Scientist: The target is a DUF3630 family protein from the Alteromonas/Salinimonas group.

Target sequence: MQQLNSETIRQALSSQSDIIQVQMALPATPLKTEQFIHELAQAGGFRASNIDWGADRCQAILTKQDISAVLCIEWLCEAIWIEPTGTTDLVQIWHAFGLR

Starting antibody Fv, with VH and VL each numbered sequentially: VH: EVQLQQSGPELVKPGASVKVSCKASGYTSTSYIIYWVKQNHGESLEWIAYIEASDGEKFYNQKFQGKATVTLDKSSSTAFMHLNSLTSEDSAVYYCARYFPIELFWGQGTLVTVSA VL: QAVVTQESALTTSPGETVTLTCRSSTGAITEDNVVNWVQEKPDHLFSGLIGVTTIRVPGVPARFSGSLTGDKAVLTITGAQTEDEAIYFCALEGDDGLVFGGGTKLTVL

This is the structural model for those sequences.
């Protein structure tokens, strides 16, 4: 069973260009994926919503006050990352996770 | 195209053990789950166990704890389920199923018959 | 421990719309849950139809759709065909594994 806490999540984040990479194992099932999305969102103080599934990918909208982003998971590429949306700057998301 | 090929039917006596294999082909991902499922009386389905391919972690339905042991050989993409101390109640069709990420891919089933 | 309940049998005719339901003993099935729909055709031929409650598996005919209605998950077959005669299982993903319903035998006459 996947066990997640905020410190483990923070240590897995890295900034690269215009995205934040999440260097964690991909969740193995849809239920674990939805749990992971909510736990990752909570680690940054975000609410996750609009979970959108494709056959080999999942996306969710992350919101916190005026900050918005999309969390992307792709199983064939084995990648998890966060992109800012709207007027949100990447650094605002980075700081929301308590990182410098 | 994903395909799961299970080993052939088994006819065994009470008290024996059986090992069912499930060879996967047609995919390259490492983030999947192999479920083992029992079809009781030819109708109802009950999960037995599953194994996560990424880290080899195993999970068992409490009803099958001690009855079933599952393993995964990632190099050959072959999953195994060992059933011990068989009784007539273990007579069933057993399936492997790959769960990735939203889709269940099913093997053809392995008939196990336990006959005195 | 959840008990997943489905109609034991339903009968329909070619061209008709039929709905199959899936209920959980532990409460309403919502967007926070994950339901799979699986079809069993004769001689133990199993195929996934719907994942994550609503997402049609690639290659599955468009007449199959999954949805939530009230407190239940629903599989709808819009314009049933004779080859849709099968047993349909829902599986609710729990924390410890998939919990299967008893299956609905659909007869198309």
């Amino acid at each position: 069973m996947q066990q997640l806490n905020s410190e483990t999540i923070r240590q897995a984040l890295s900034s690269q260009s215009d995205i934040i990479q999440v260097q964690m194992a991909l969740p193995a099932t849809p239920l674990k994926t939805e749990q992971f999305i909510h736990e990752l969102a909570q680690a940054g103080g975000f609410r996750a919503s609009n979970i959108d599934w494709g056959a080999d990918r999942c996306q969710a909208i992350l919101t916190k006050q005026d900050i918005s982003a999309v969390l992307c998971i792709e199983w064939l590429c084995e990648a998890i990352w966060i992109e800012p949306t709207g007027t949100t700057d990447l650094v605002q998301i980075w700081h929301a996770f308590g990182l410098r | 195209e994903v395909q799961l090929q299970q080993s052939g039917p088994e006819l065994v006596k009470p008290g024996a053990s059986v090992k069912v294999s499930c060879k996967a082909s047609g995919y390259t991902s490492t983030s999947y789950i192999i479920y083992w499922v029992k079809q009781n009386h030819g109708e109802s389905l009950e999960w037995i166990a599953y194994i996560e391919a990424s880290d080899g972690e195993k999970f068992y339905n409490q009803k099958f704890q001690g009855k079933a042991t599952v393993t995964l050989d990632k190099s050959s993409s072959t999953a195994f389920m060992h059933l011990n101390s068989l009784t007539s109640e273990d007579s069933a069709v057993y399936y492997c199923a790959r769960y990735f990420p939203i889709e269940l891919f099913w093997g053809q089933g392995t008939l196990v018959t336990v006959s005195a | 421990q959840a008990v997943v309940t489905q109609e034991s049998a339903l009968t329909t005719s070619p061209g008709e719309t039929v709905t199959l339901t899936c209920r959980s003993s532990t409460g309403a099935i919502t967007e926070d849950n994950v339901v799979n729909w699986v079809q069993e055709k004769p001689d133990h031929l199993f195929s996934g139809l719907i994942g994550v409650t609503t997402i049609r598996v690639p290659g599955v005919p468009a007449r199959f759709s999954g949805s939530l209605t009230g407190d239940k998950a629903v599989l709808t077959i819009t314009g049933a065909q004779t080859e849709d005669e099968a047993i349909y299982f829902c599986a609710l993903e729990g924390d410890d594994g998939l919990v299967f319903g008893g299956g609905t035998k659909l007869t198309v006459l």

Colleague: Every structure and effect we discuss comes from a computational prediction, and none is measured.

Scientist: Tell me what VH Thr30 to Ser does to predicted affinity for the target.

Colleague: Leaves it about unchanged. In CDR-H1, both residues hydrogen-bond to target Glu78 through backbone and side chain. Serine keeps the hydroxyl, so threonine's methyl appears to add little. The parent sequence keeps Thr30.

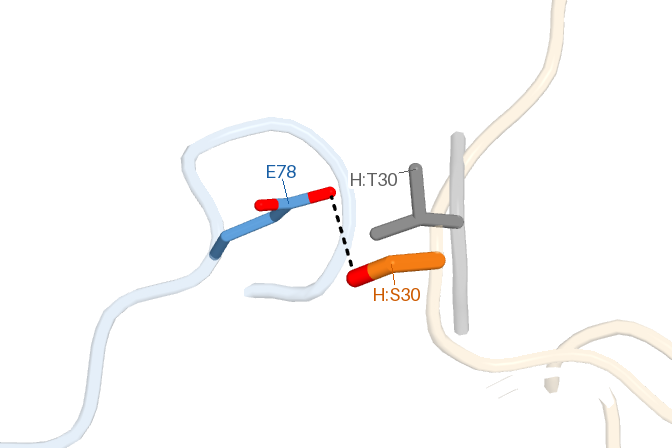
VH Thr30 to Ser beside target Glu78, with the old side chain gray, the new one orange and the target blue. In every panel, a dashed line is a polar contact in that particular model; some don't hold up in repeat predictions, and the text doesn't count them.

Scientist: If VH Tyr99 to Ile and VL Asp95 to Pro were made, would predicted binding suffer?

Colleague: Yes, badly, and both are dropped. Tyr99 in CDR-H3 rests against target Thr29 and Pro30, while Asp95 in CDR-L3 hydrogen-bonds to target Gln35. The mutant cannot be placed reliably on the target. Losing the ring or constraining the loop with proline could each be responsible.

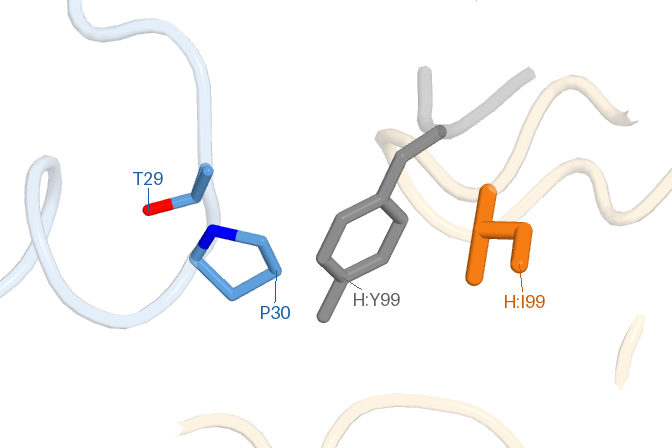
VH Tyr99 to Ile, with target Thr29 and Pro30.

Scientist: Suppose someone swapped in VL Ile55 to Leu. Would that be an upgrade for binding?

Colleague: Yes, a predicted upgrade. This CDR-L2 isoleucine lies against target Trp53, and leucine keeps that contact while also reaching Gly54. Branching farther from the backbone probably lets it fit that strand better. Leu55 joins the parent sequence.

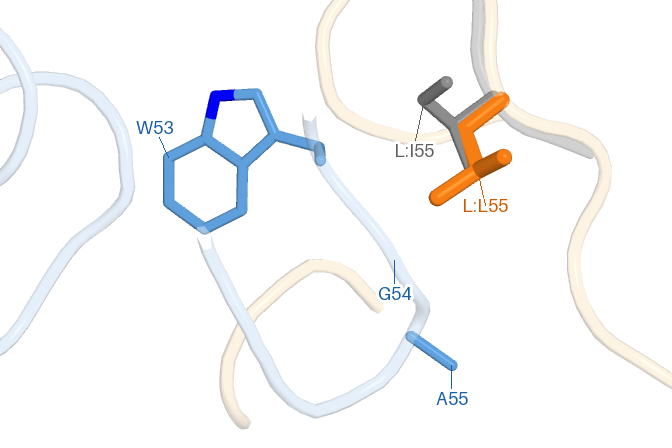
VL Ile55 to Leu, with target Trp53, Gly54 and Ala55.

Scientist: Does VH Pro101 to Ala, together with VL Val34 to Phe, make this binder stickier?

Colleague: Yes, stickier in the model, and both carry forward. Ala101 in CDR-H3 keeps proline's contacts with target Asp56 and Trp75 but releases Ala55. Phe34 in CDR-L1 covers target Pro30 and Leu31, as valine does, and extends along the helix to Glu34.

Nearby, VH Ile33 shifts from target Thr29 to Lys32, VH Tyr35 meets Thr29, and VH Glu52 leaves target Ala28. VL Asp32 also approaches the like charge of target Glu34. Neither mutation can be credited alone.

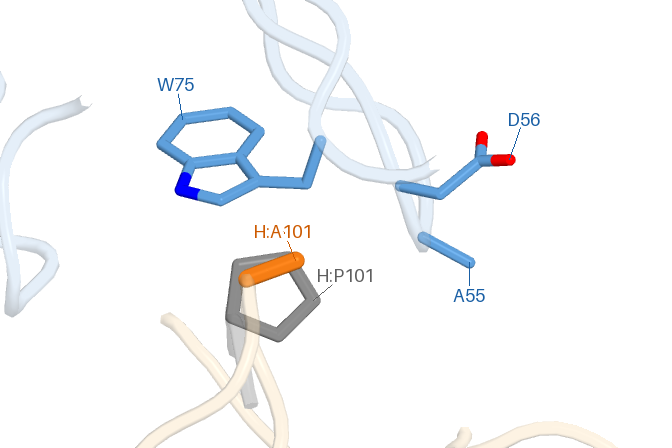
VH Pro101 to Ala, with target Ala55, Asp56 and Trp75.

Scientist: Tell me what VH Ile102 to His plus VL Phe34 to Tyr does to affinity.

Colleague: Lowers it, by prediction, so neither stays. Histidine touches target Trp53 and Ala55 just as isoleucine does. Tyrosine keeps phenylalanine's contacts and adds a hydrogen bond to target Glu34, while VL Pro58 loses target Ala55. Putting more polar groups against largely nonpolar surfaces may cost more than the new bond repays.

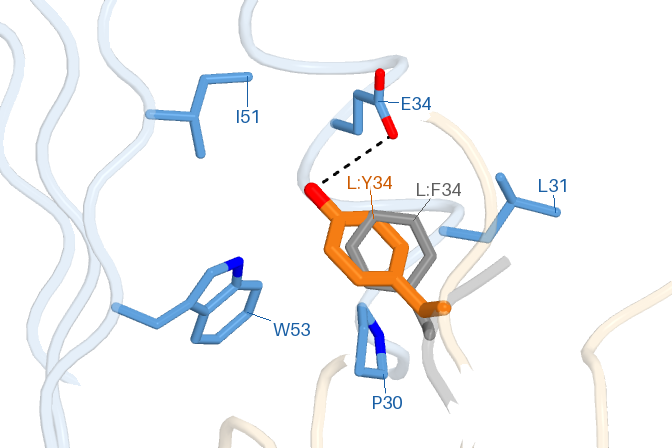
VL Phe34 to Tyr, with target Pro30, Leu31, Glu34, Ile51 and Trp53.

Scientist: If VL Gly94 to Pro were made, would binding suffer?

Colleague: No, it is expected to hold steady. Either residue only grazes target Leu31, and CDR-L3 seems to accept a stiffer backbone here. The parent sequence keeps glycine.

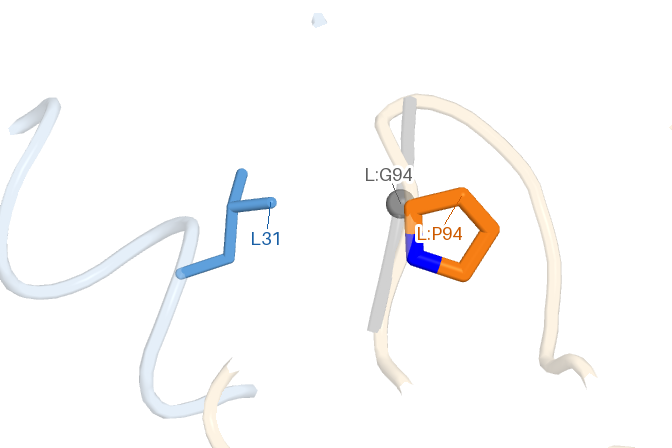
VL Gly94 to Pro, near target Leu31.

Scientist: Suppose someone swapped in VL Phe34 to Val and VL Leu55 to Lys. An upgrade?

Colleague: No, more of a wash in the prediction, and neither is kept. Valine gives up target Glu34, and lysine holds Trp53 but loses Gly54. VH Tyr35 also leaves target Thr29. In possible compensation, VL Asp32 moves away from target Glu34, easing repulsion, and VL Asp95 hydrogen-bonds to target Gln35. So phenylalanine does not look indispensable.

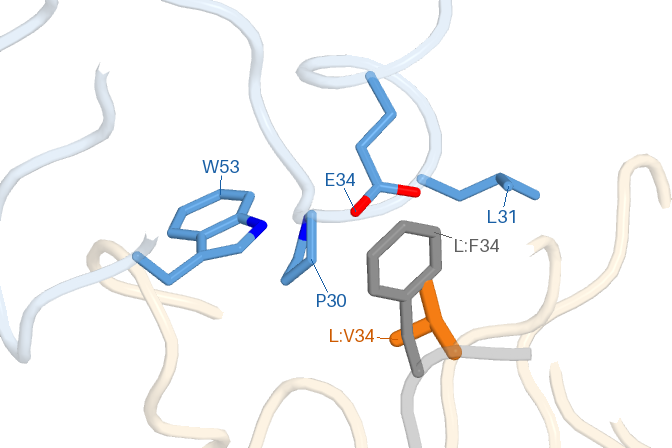
VL Phe34 to Val, with target Pro30, Leu31, Glu34 and Trp53.

Scientist: Does VH Ala101 to Asp with VL Pro58 to Asp make it stickier?

Colleague: No, less sticky as modelled, so both are set aside. Asp101 keeps target Trp75 and gains a backbone hydrogen bond with Ala28, but loses Asp56, perhaps because the carboxylates repel. In CDR-L2, Asp58 has no lasting contact where proline meets target Ala55. Either mutation could account for the decline.

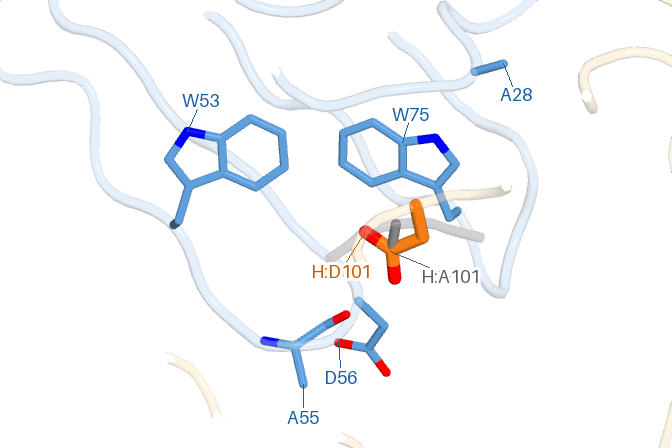
VH Ala101 to Asp, with target Ala28, Trp53, Ala55, Asp56 and Trp75.

Scientist: Tell me what VH Glu52 to Asp does to affinity.

Colleague: Raises it, according to the model, and Asp52 enters the parent sequence. Glutamate in CDR-H2 forms a salt bridge with target Lys32, whereas the shorter aspartate only brushes target Met1. Elsewhere, VL Asp95 gains a hydrogen bond to target Gln35. The contacts don't fully explain the gain, but that salt bridge appears unnecessary.

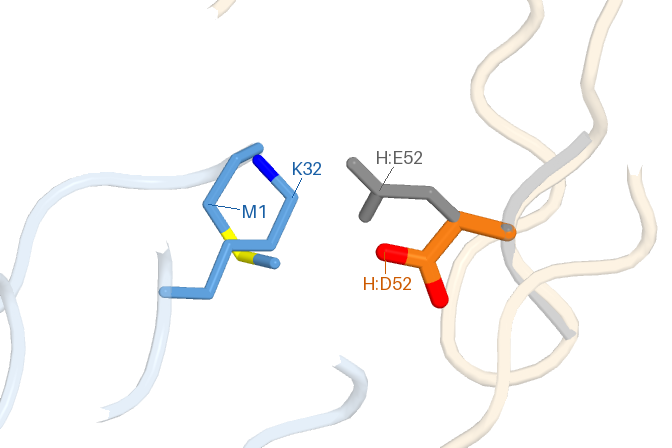
VH Glu52 to Asp, with target Met1 and Lys32.

Scientist: If VH Tyr35 to Thr were made, would binding suffer?

Colleague: Yes, it is predicted to suffer, so tyrosine stays. Its ring reaches target Thr29, and threonine seems too short to follow. CDR-H1 also rearranges: VH Ser31 hydrogen-bonds to the backbone of target Leu26, while VH Ser29 and Thr30 lose target Glu78.

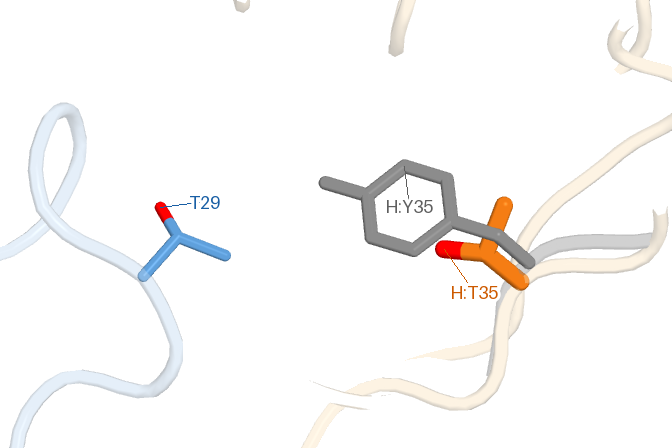
VH Tyr35 to Thr, with target Thr29.

Scientist: Suppose someone swapped in VH Ala101 to Ile. Would that be an upgrade?

Colleague: No, a predicted downgrade, and it is dropped. Isoleucine adds target Ala55 to alanine's contacts, and VH Tyr27 gains hydrogen bonds to target Glu78 and the Trp75 backbone. But VH Phe100 loses its contact with Trp75. The extra bulk may disturb how CDR-H3 sits.

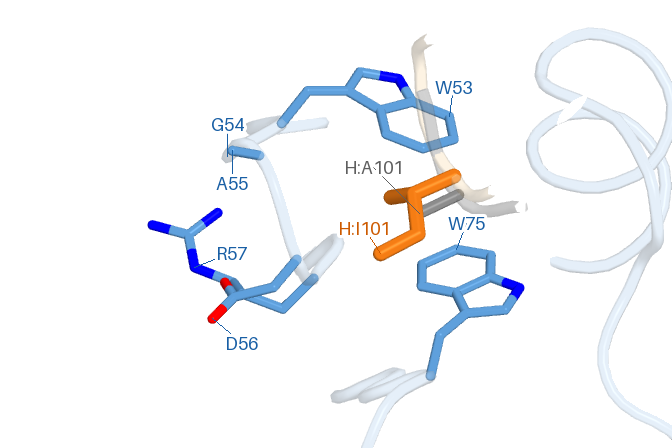
VH Ala101 to Ile, with target Trp53, Gly54, Ala55, Asp56, Arg57 and Trp75.

Scientist: Does VH Ala101 to Pro plus VL Glu93 to Gln make it stickier?

Colleague: No, it is computed to be less sticky, and neither carries forward. Proline regains target Ala55. Gln93 in CDR-L3 keeps glutamate's hydrogen bonds to target Thr29 and the Leu31 backbone, but no longer nestles against Thr29. VL Asp95 loses target Gln35, and CDR-H1 trades target Glu78 for the Leu26 backbone. This fits a preference for alanine at VH 101, though the lost charge could also matter.

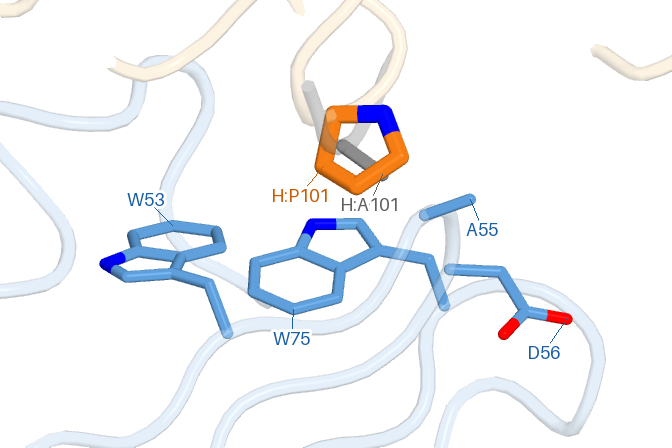
VH Ala101 to Pro, with target Trp53, Ala55, Asp56 and Trp75.

Scientist: Tell me what VH Asp55 to Gln with VH Ile102 to Lys does to affinity.

Colleague: Lowers it sharply in the prediction, so both are discarded. VH 55 makes no stable target contact either way. Lys102 keeps target Trp53 but loses Ala55, while VL Leu55 and Pro58 come away from target Gly54 and Ala55, respectively. VH Thr30 also leaves target Glu78. A charge in that nonpolar cluster is the likelier cause, though it isn't tested alone.

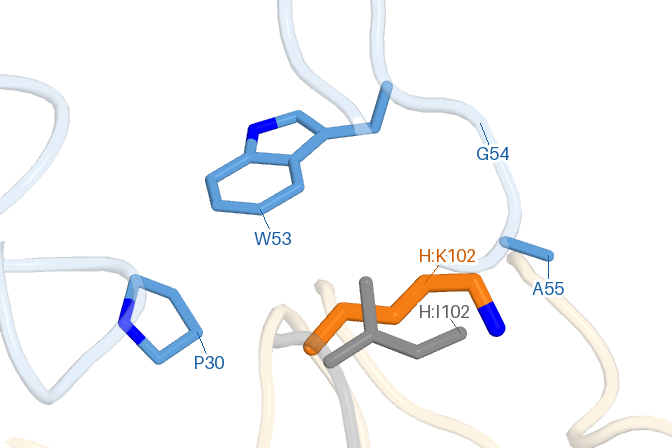
VH Ile102 to Lys, with target Pro30, Trp53, Gly54 and Ala55.

Scientist: If VH Ser29 to Ala and VH Ser31 to Arg were made, would binding suffer?

Colleague: No, modelled binding holds steady. Alanine lacks the hydroxyl that hydrogen-bonds to target Glu78. Ser31 only skims the target loop from Ala25 to Ala28, whereas arginine settles against Ala25. A loss and a gain might cancel, or both might be minor. The parent sequence keeps both serines.

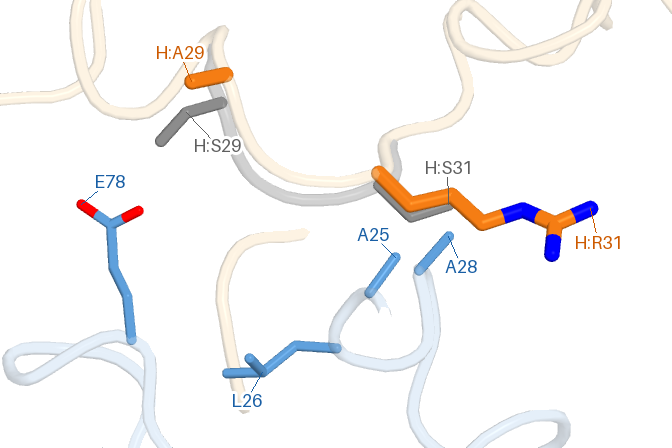
VH Ser31 to Arg and Ser29 to Ala, with target Ala25, Leu26, Ala28 and Glu78.

Scientist: Suppose someone swapped in just VH Ser31 to Arg. An upgrade?

Colleague: No, another predicted wash, and it isn't kept. Arginine again meets target Ala25 without clear benefit. Since the result is similar with or without VH Ser29, that serine's bond to target Glu78 probably contributes little.

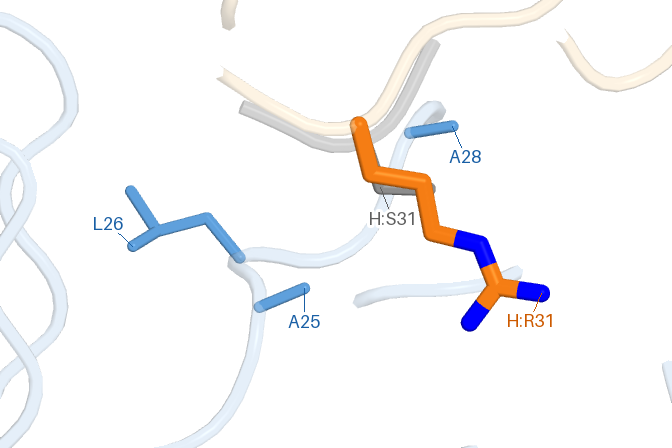
VH Ser31 to Arg, with target Ala25, Leu26 and Ala28.

Scientist: Does VH Glu57 to Asp together with VL Leu55 to Tyr make it stickier?

Colleague: No, less sticky by prediction, so neither stays. Asp57 in CDR-H2 hydrogen-bonds to the backbone of target Met1, where glutamate has no lasting contact. Tyr55 keeps target Trp53 but loses Gly54, and CDR-H1 again exchanges target Glu78 for Leu26. The ring may fit poorly, but losing Gly54 is not a full explanation, since the mutant with VL Lys55 loses it too and holds steady.

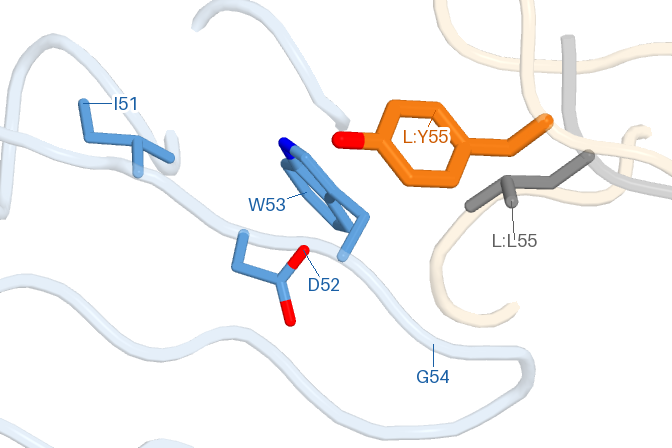
VL Leu55 to Tyr, with target Ile51, Asp52, Trp53 and Gly54.

Scientist: Tell me what VH Ile33 to Ala does to affinity.

Colleague: Lowers it in the model, so isoleucine stays. It fills the space against target Ala28 and Lys32, while alanine scarcely reaches Ala28 and Thr29. VH Tyr50 gains a hydrogen bond and VH Asp52 a salt bridge to target Lys32, but VL Glu93 loses its bond to target Thr29, and CDR-H1 leaves target Glu78. The new polar contacts apparently cannot replace the nonpolar fit.

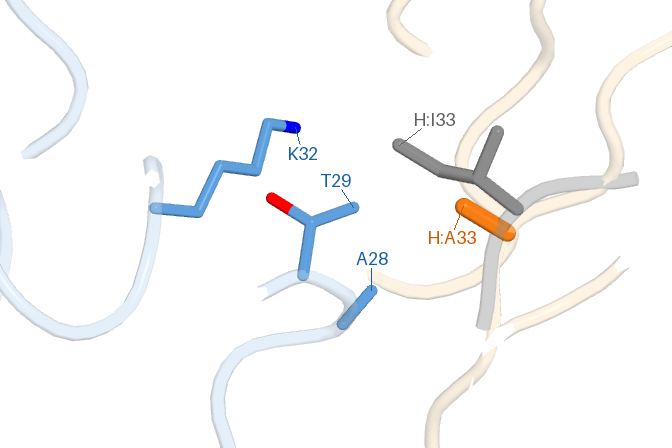
VH Ile33 to Ala, with target Ala28, Thr29 and Lys32.

Scientist: If VH Ala101 to Thr were made, would binding suffer?

Colleague: Yes, it is expected to suffer, and alanine remains. Threonine keeps target Asp56 and Trp75, and both touches Ala55 and hydrogen-bonds to its backbone. Yet VH Tyr27 loses target Leu76, and VH Ser29 loses target Glu78. As with isoleucine, a larger side chain here seems to unsettle other contacts.

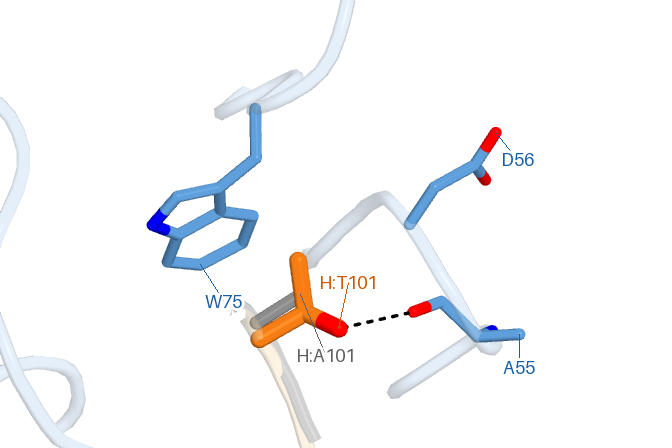
VH Ala101 to Thr, with target Ala55, Asp56 and Trp75.

Scientist: Which design comes out best overall?

Colleague: The parent sequence carrying VH Glu52 to Asp, VH Pro101 to Ala, VL Val34 to Phe and VL Ile55 to Leu. It is predicted to bind far better than the starting antibody, with a confidently modelled interface.

Its sequence: VH: EVQLQQSGPELVKPGASVKVSCKASGYTSTSYIIYWVKQNHGESLEWIAYIDASDGEKFYNQKFQGKATVTLDKSSSTAFMHLNSLTSEDSAVYYCARYFAIELFWGQGTLVTVSA VL: QAVVTQESALTTSPGETVTLTCRSSTGAITEDNFVNWVQEKPDHLFSGLIGVTTLRVPGVPARFSGSLTGDKAVLTITGAQTEDEAIYFCALEGDDGLVFGGGTKLTVL

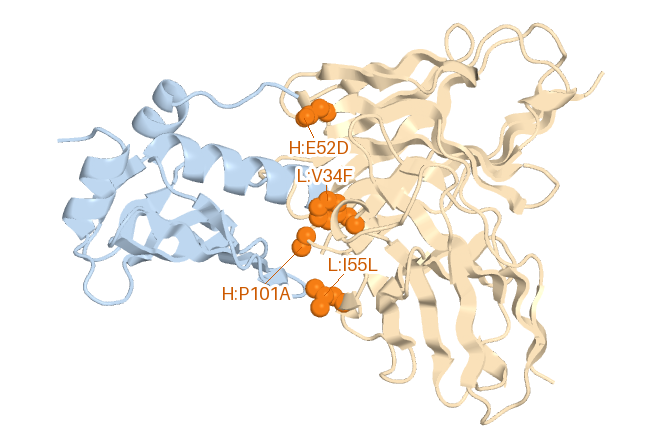
The whole final complex, with the target pale blue, the binder pale orange and side chains that differ from the start as orange spheres.

Scientist: What does this target want from a binder?

Colleague: The predictions favor close, largely nonpolar contact. Around target Ala28 to Lys32, that means isoleucine at VH 33 and tyrosine at VH 35, each supported by a single mutation. They are joined by VH Tyr99 and a hydrophobic residue at VL 34. VL Glu93 and Asp95 supply hydrogen bonds to target Thr29, Leu31 and Gln35, though their individual worth is unresolved.

Over target Trp53 to Ala55, the favored arrangement is VH Ile102 and VL Leu55, alongside VL Val52 and Pro58. Beside target Asp56 and Trp75, it is a small alanine at VH 101, with VH Phe100 covering target Trp75 and Leu76. VH 29 to 31 and VL 94 look more forgiving.

The predictions argue against enlarging VH 101 or shrinking VH 33 or 35 and, from paired mutations only, against polar or charged residues at VH 102. An added hydrogen bond or salt bridge is no reason by itself to keep a mutation, because several mutants gain one and are still predicted to bind less well.